# Reshaping a minibinder against a transglycosylase SLT domain protein

The surface this binder covers is made of short helical stretches and a tryptophan-rich loop near the C-terminus of the target, a transglycosylase SLT domain-containing protein from Iamia majanohamensis. The 93-residue starting design met it with its second and fourth helices and a long acidic tail. All the structures and effects described here are model predictions, and none has been checked by experiment.

Target: MKRFLPLLLVAGMLLGATACSPEDISRDAIQKWFPDWAEDKAIRVAHCESRLQPDAVSPGGGNWGLFQINRASWERTVNNMGYDWSQMKDAYINSKVALHIFKVAGNSWQPWGCRHA

Starting design: DLDEIIERLRELAKRLSKIDPNSEEYFELFLEYASLAWKLARQFGPENADQLRRIFKELDKIIGKPDYSYFDESMLQNVYRNWEDDEEYEEPQ

Each mutant was made from the baseline, the best design up to that point, and compared with it.

## 1. Position 67

The first mutation was D to R at position 67, a binder loop residue with no steady target contact. Predicted affinity was much higher, and this became the baseline. The arginine made no steady contact either, but binder L31 now packed against target K103 and V104, and binder S35 against V104, while binder P92 left target W37. The charge reversal may have helped seat helix 2 indirectly.

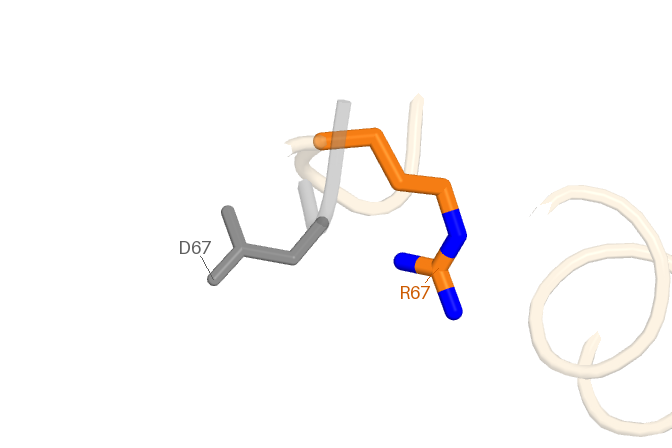
D to R at position 67, with no target residue near enough to draw; close-ups show old side chains in gray, new ones in orange and target residues in blue. Here and below, any dashes link polar atoms that lie close in one sampled model; the discussion ignores those that don't recur across predictions.

## 2. Positions 34 and 81

This mutant combined A to R at position 34 with R to M at position 81. The alanine lay against target V104, and the arginine hydrogen-bonded to target Q110 and P111. It was predicted to bind far more weakly, with no reliable pose. Crowding at V104 or lost polar contacts could each be responsible.

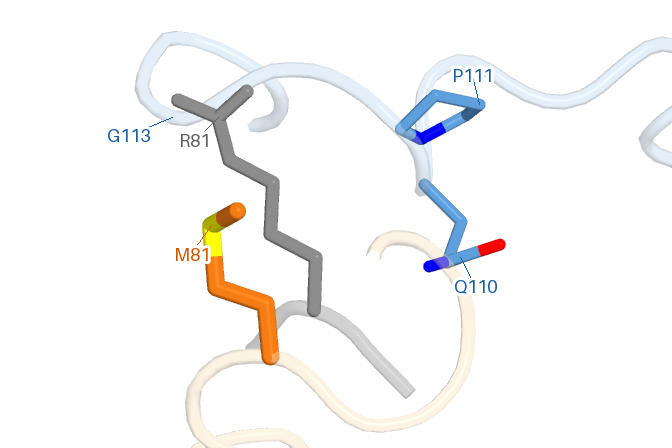
R to M at position 81, overlaid near target Q110, P111 and G113.

## 3. Position 92

P to E at position 92 changed a tail residue that no longer held the target. The modelled interaction got stronger, and the mutation was kept. The glutamate found no steady partner; elsewhere, binder Y70 gained a hydrogen bond to target H100 and binder L31 lost contact with V104. These contacts do not clearly explain the gain.

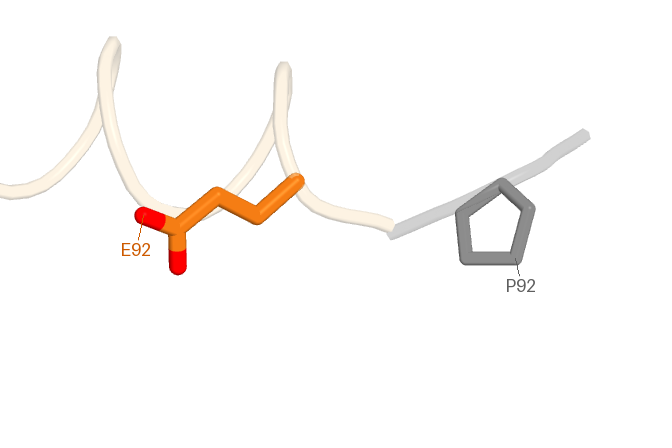
P to E at position 92, with no target residue in range.

## 4. Positions 31 and 83

Next came L to Y at position 31, which rested on target K103, and W to P at position 83, which had no lasting contact. The pair was predicted to weaken binding severely, and the model could not place the binder confidently. The larger ring or the stiffer loop may have been incompatible with the existing pose.

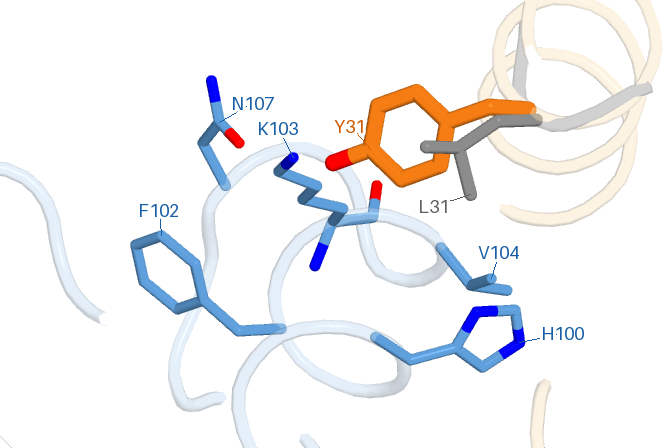
L to Y at position 31, overlaid near target H100, K103 and V104.

## 5. Positions 31, 83 and 88

L to Y at position 31 and W to P at position 83 were repeated, adding E to D at position 88. Only the leucine had a steady partner, target K103. Predicted affinity was again far below the baseline, with no dependable pose. Shortening an acidic tail residue evidently did not compensate.

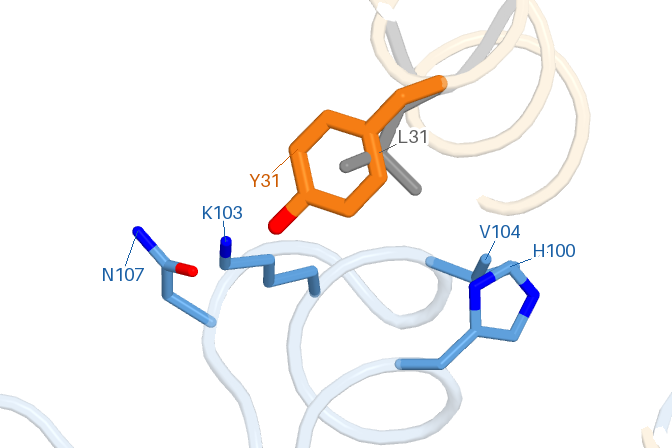
L to Y at position 31, overlaid beside target H100, K103, V104 and N107.

## 6. Positions 31, 82 and 83

Here L to Y at position 31 and W to P at position 83 came with N to F at position 82. The asparagine had hydrogen-bonded to the backbone of target Q110 and leaned on R115. This mutant was predicted to bind more tightly, and all three mutations were carried forward.

The pose shifted. Binder F82 packed on target P111, W112 and G113, while binder Y31 lay across H100, K103 and V104 and hydrogen-bonded to H100, a bond that binder Y70 lost. Binder S35 formed a backbone hydrogen bond with V104, and binder R81 moved from Q110 and P111 to target N63 and N70. Only F82 distinguished this mutant from mutant 4, so it made the difference in this background, probably because a flat, nonpolar ring suits the proline, tryptophan and glycine surface.

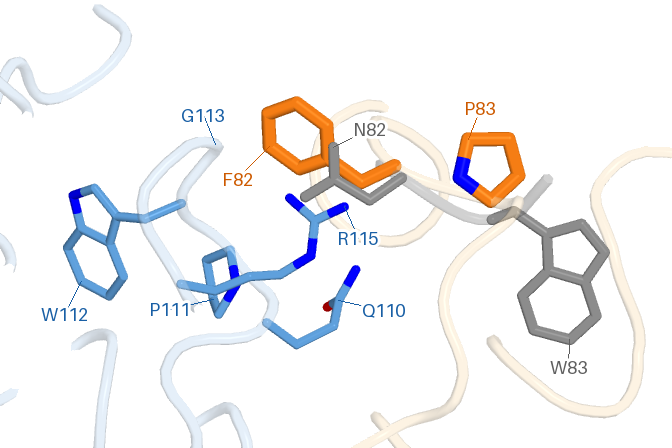
N to F at position 82 and W to P at position 83, with target Q110, P111, W112, G113 and R115.

## 7. Positions 74 and 78

Helix 4 received S to G at position 74 and N to A at position 78. The serine grazed target A72 and S73; the asparagine hydrogen-bonded to S73 and packed against it and target W74. Predicted affinity was higher, so both joined the baseline. The glycine still only grazed the target, the alanine kept the contact with target W74, and binder D85 gained a hydrogen bond to target H116. Smaller side chains may let the helix settle more comfortably, though neither mutation was tried alone.

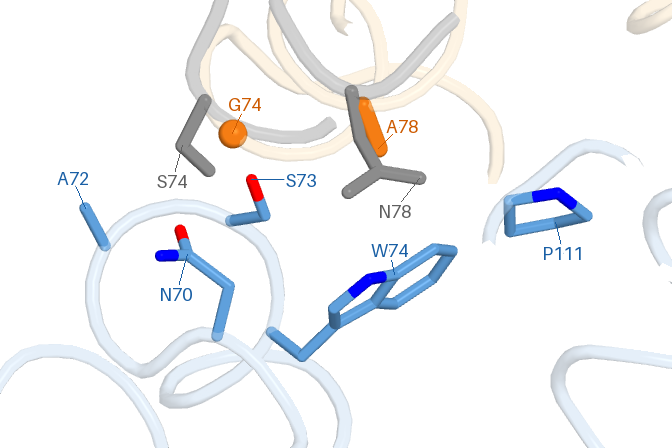
N to A at position 78 and S to G at position 74, with target N70, A72, S73, W74 and P111.

## 8. Positions 34, 81 and 89

The mutations were A to Y at position 34, R to Y at position 81 and Y to E at position 89. The old residues met target V104, N63 and N70, and, faintly, G106, respectively. By the model, this mutant was far less likely to bind, and no clear pose emerged. As in mutant 2, bulk at 34 and loss of R81 were plausible but inseparable causes.

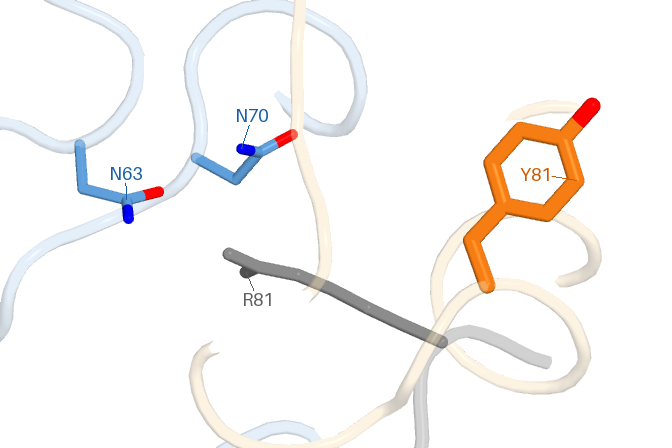
R to Y at position 81, overlaid near target N63 and N70.

## 9. Position 38

W to N at position 38 replaced a side chain that packed among target W74, V104, A105 and P111 and hydrogen-bonded to Q110. This single mutation was predicted to weaken binding greatly, leaving the binder without a convincing placement. A small amide presumably cannot fill the hydrophobic space the indole occupied.

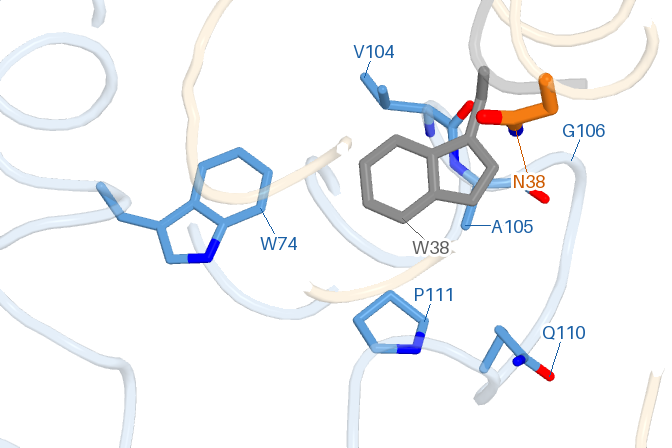
W to N at position 38, with target W74, V104, A105, Q110 and P111.

## 10. Position 91

E to Y at position 91 altered a tail residue that just brushed target W37. Predicted affinity was essentially unchanged, and the baseline stood. The tyrosine made no steady contact, so a nearby tryptophan was apparently not enough to recruit it.

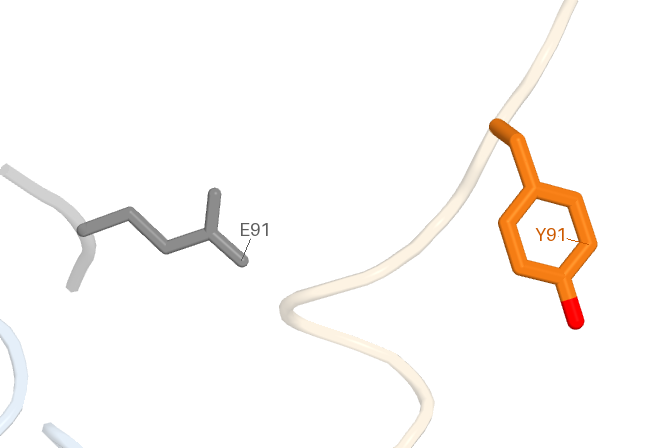
E to Y at position 91, with no target residue close by.

## 11. Positions 86 and 90

D to L at position 86 was paired with E to Y at position 90. The aspartate had no regular partner, whereas the glutamate lay against target W37, F102, N107 and W109. The modelled interaction got much weaker, and the pose became uncertain. Two hydrophobic residues replacing acids may have changed how the tail arranged itself.

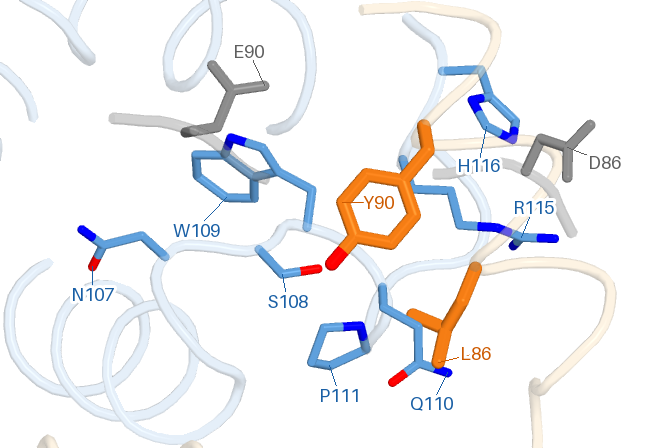
E to Y at position 90 and D to L at position 86, overlaid near target N107, S108, W109 and R115.

## 12. Positions 30, 42 and 72

This mutant carried F to M at position 30, R to I at position 42 and D to L at position 72. The phenylalanine packed on target H100 and V104, the arginine on Q110, and the aspartate on R76. Predicted affinity fell steeply, with no trustworthy pose. An aromatic contact and two charged side chains facing polar partners went together, so none can be singled out.

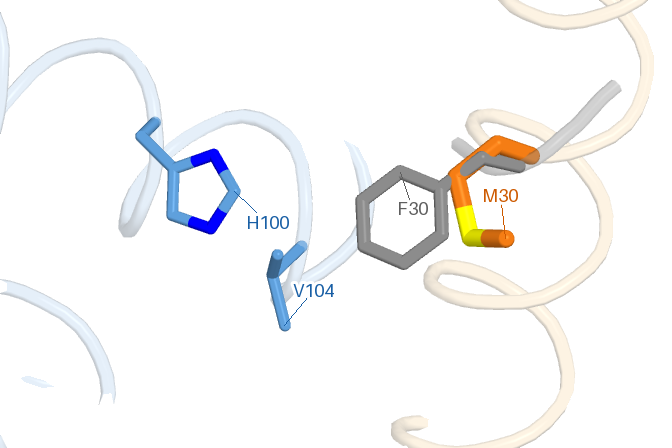
F to M at position 30, overlaid near target H100 and V104.

## 13. Position 35

S to Y at position 35 enlarged a residue whose backbone hydrogen-bonded to that of target V104. The mutant was predicted to bind much more weakly. The tyrosine did pack on target A105 and G106, but the backbone bond disappeared, binder W38 lost its bond to Q110, and binder R81 left N63 and N70. The ring probably wedged the helix away from its close fit.

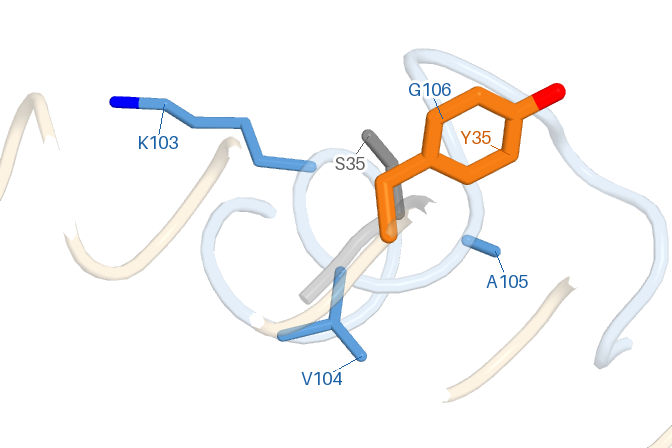
S to Y at position 35, with target K103, V104, A105 and G106.

## 14. Positions 87 and 90

E to H at position 87 and E to A at position 90 replaced a hydrogen-bond partner of target S108 and the residue lying on W37, F102, N107 and W109. Predicted affinity stayed about level, and neither was adopted. Neither replacement held the target, which suggests that those tail contacts contributed little.

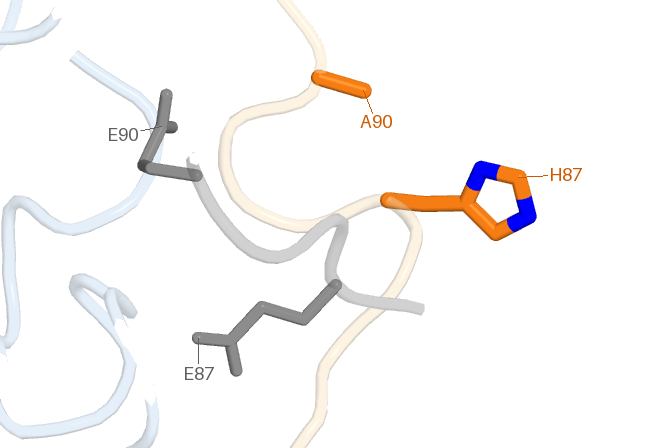
E to A at position 90 and E to H at position 87, with no target residue in range.

## 15. Positions 74, 82 and 90

G to H at position 74, F to D at position 82 and E to D at position 90 came together. The glycine skimmed target A72 and S73, the phenylalanine covered P111 to G113, and the glutamate sat by W37. They were predicted to weaken binding sharply, and no pose was well defined. Putting a charge on the nonpolar patch under F82 is a likely cause, though the histidine could also have crowded helix 4.

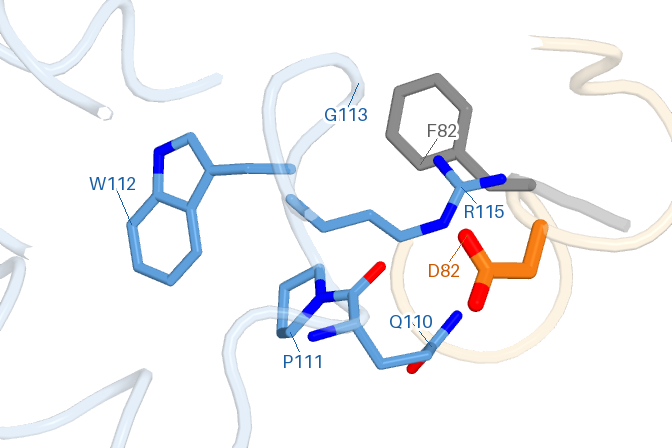
F to D at position 82, overlaid near target P111, W112 and G113.

## 16. Positions 79 and 93

V to Y at position 79 accompanied Q to M at position 93. The valine's backbone hydrogen-bonded to target Q110, and the glutamine rested on target W37. The model made this mutant much less likely to bind and gave it no reliable orientation. A backbone bond needs close approach, which tyrosine may have obstructed, but the methionine cannot be excluded.

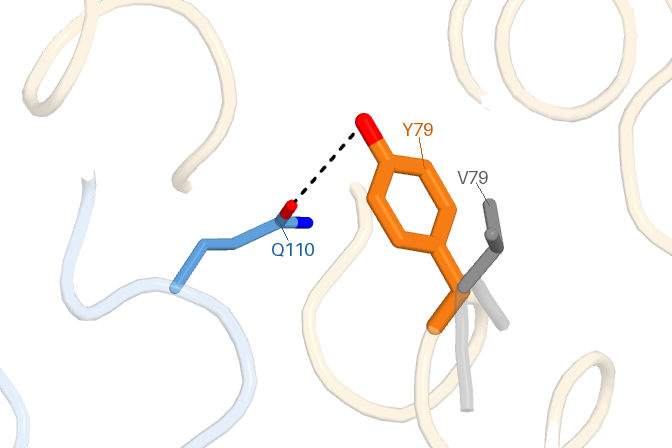
V to Y at position 79, with target Q110.

## 17. Positions 31, 81 and 89

This mutant had Y to L at position 31, R to L at position 81 and Y to A at position 89. Binder Y31 engaged target H100, K103 and V104, R81 engaged N63 and N70, and Y89 lightly touched G106. Predicted affinity was far lower, and the placement was doubtful. Leucine side chains can supply neither the hydrogen bond to H100 nor the one to N63, which may account for the loss.

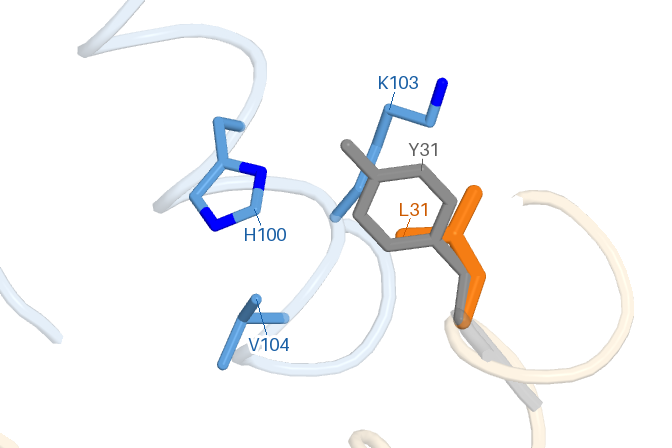
Y to L at position 31, overlaid near target H100, K103 and V104.

## 18. Positions 34, 86 and 91

A to T at position 34 was combined with D to R at position 86 and E to Y at position 91. The alanine packed on target V104, the aspartate had no steady contact, and the glutamate brushed W37. The modelled interaction weakened greatly, without a settled pose. Since Y91 was neutral alone, suspicion falls on the branched threonine against V104 or the charge reversal at 86.

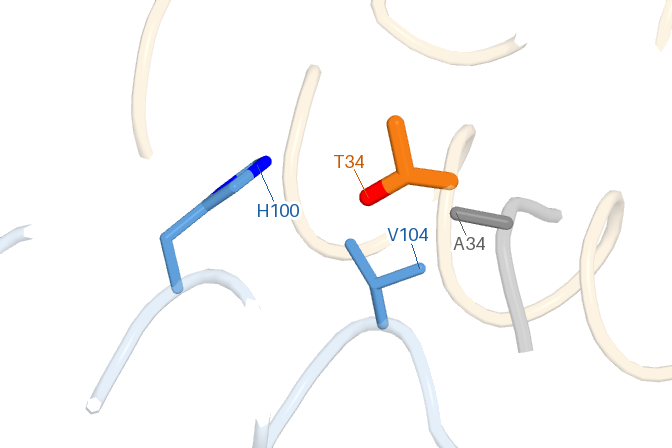
A to T at position 34, with target H100 and V104.

## 19. Position 90

E to R at position 90 reversed the charge of the residue lying on target W37, F102, N107 and W109. The modelled interaction was about as strong as before, and the baseline was retained. The arginine had no steady contact, and binder D85 lost its bond to target H116. As in mutant 14, E90 appeared dispensable.

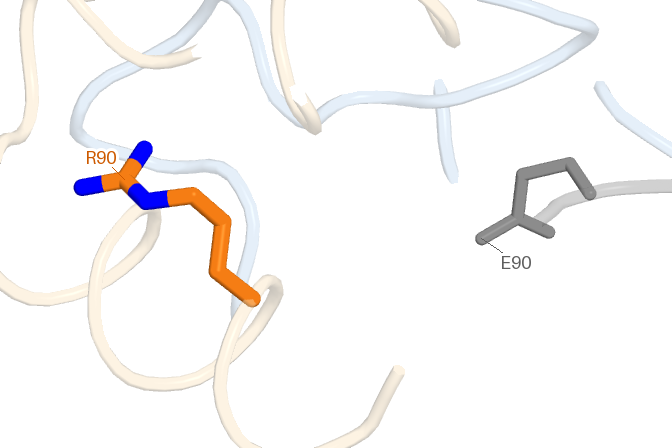
E to R at position 90, with no target residue near enough to draw.

## What this target wants from a binder

The best design was mutant 7, which had a confidently modelled interface and was predicted to bind far more tightly than the start. It carried Y31, R67, G74, A78, F82, P83 and E92.

Final design: DLDEIIERLRELAKRLSKIDPNSEEYFELFYEYASLAWKLARQFGPENADQLRRIFKELDKIIGKPRYSYFDEGMLQAVYRFPEDDEEYEEEQ

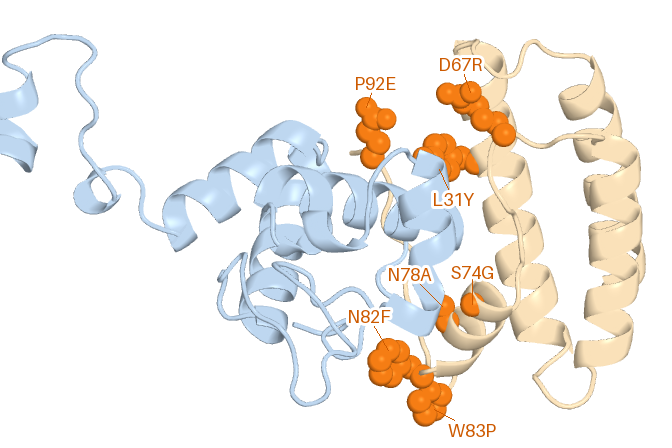
The final complex, with the target in pale blue, the binder in pale orange and side chains that differ from the start as orange spheres.

The predictions favor aromatic side chains on two neighboring patches. Binder W38 sits among target W74, V104, A105 and P111, with F30 and Y31 alongside on H100 and V104, while binder F82 covers target P111 to G113. The evidence is most direct for W38 and F82; Y31 and P83 succeeded only in company with F82.

Where the helices approach closely, the predictions favor small residues: serine at binder position 35 and, less certainly, alanine at 34 and 78 and glycine at 74. Bulk at 35 is best avoided, and probably at 34 and 79 too. Binder R81, reaching target N63 and N70, seems worth keeping, although it was never changed alone.

In the tail, binder D85 pairs with target R115 and H116, while positions 87, 90 and 91 tolerated some substitutions without benefit. Both mutants that replaced D86 fared badly, though each had other mutations. Finally, the predictions favor R67 and E92, which helped without making steady contacts when introduced, so residues outside the interface deserve attention too.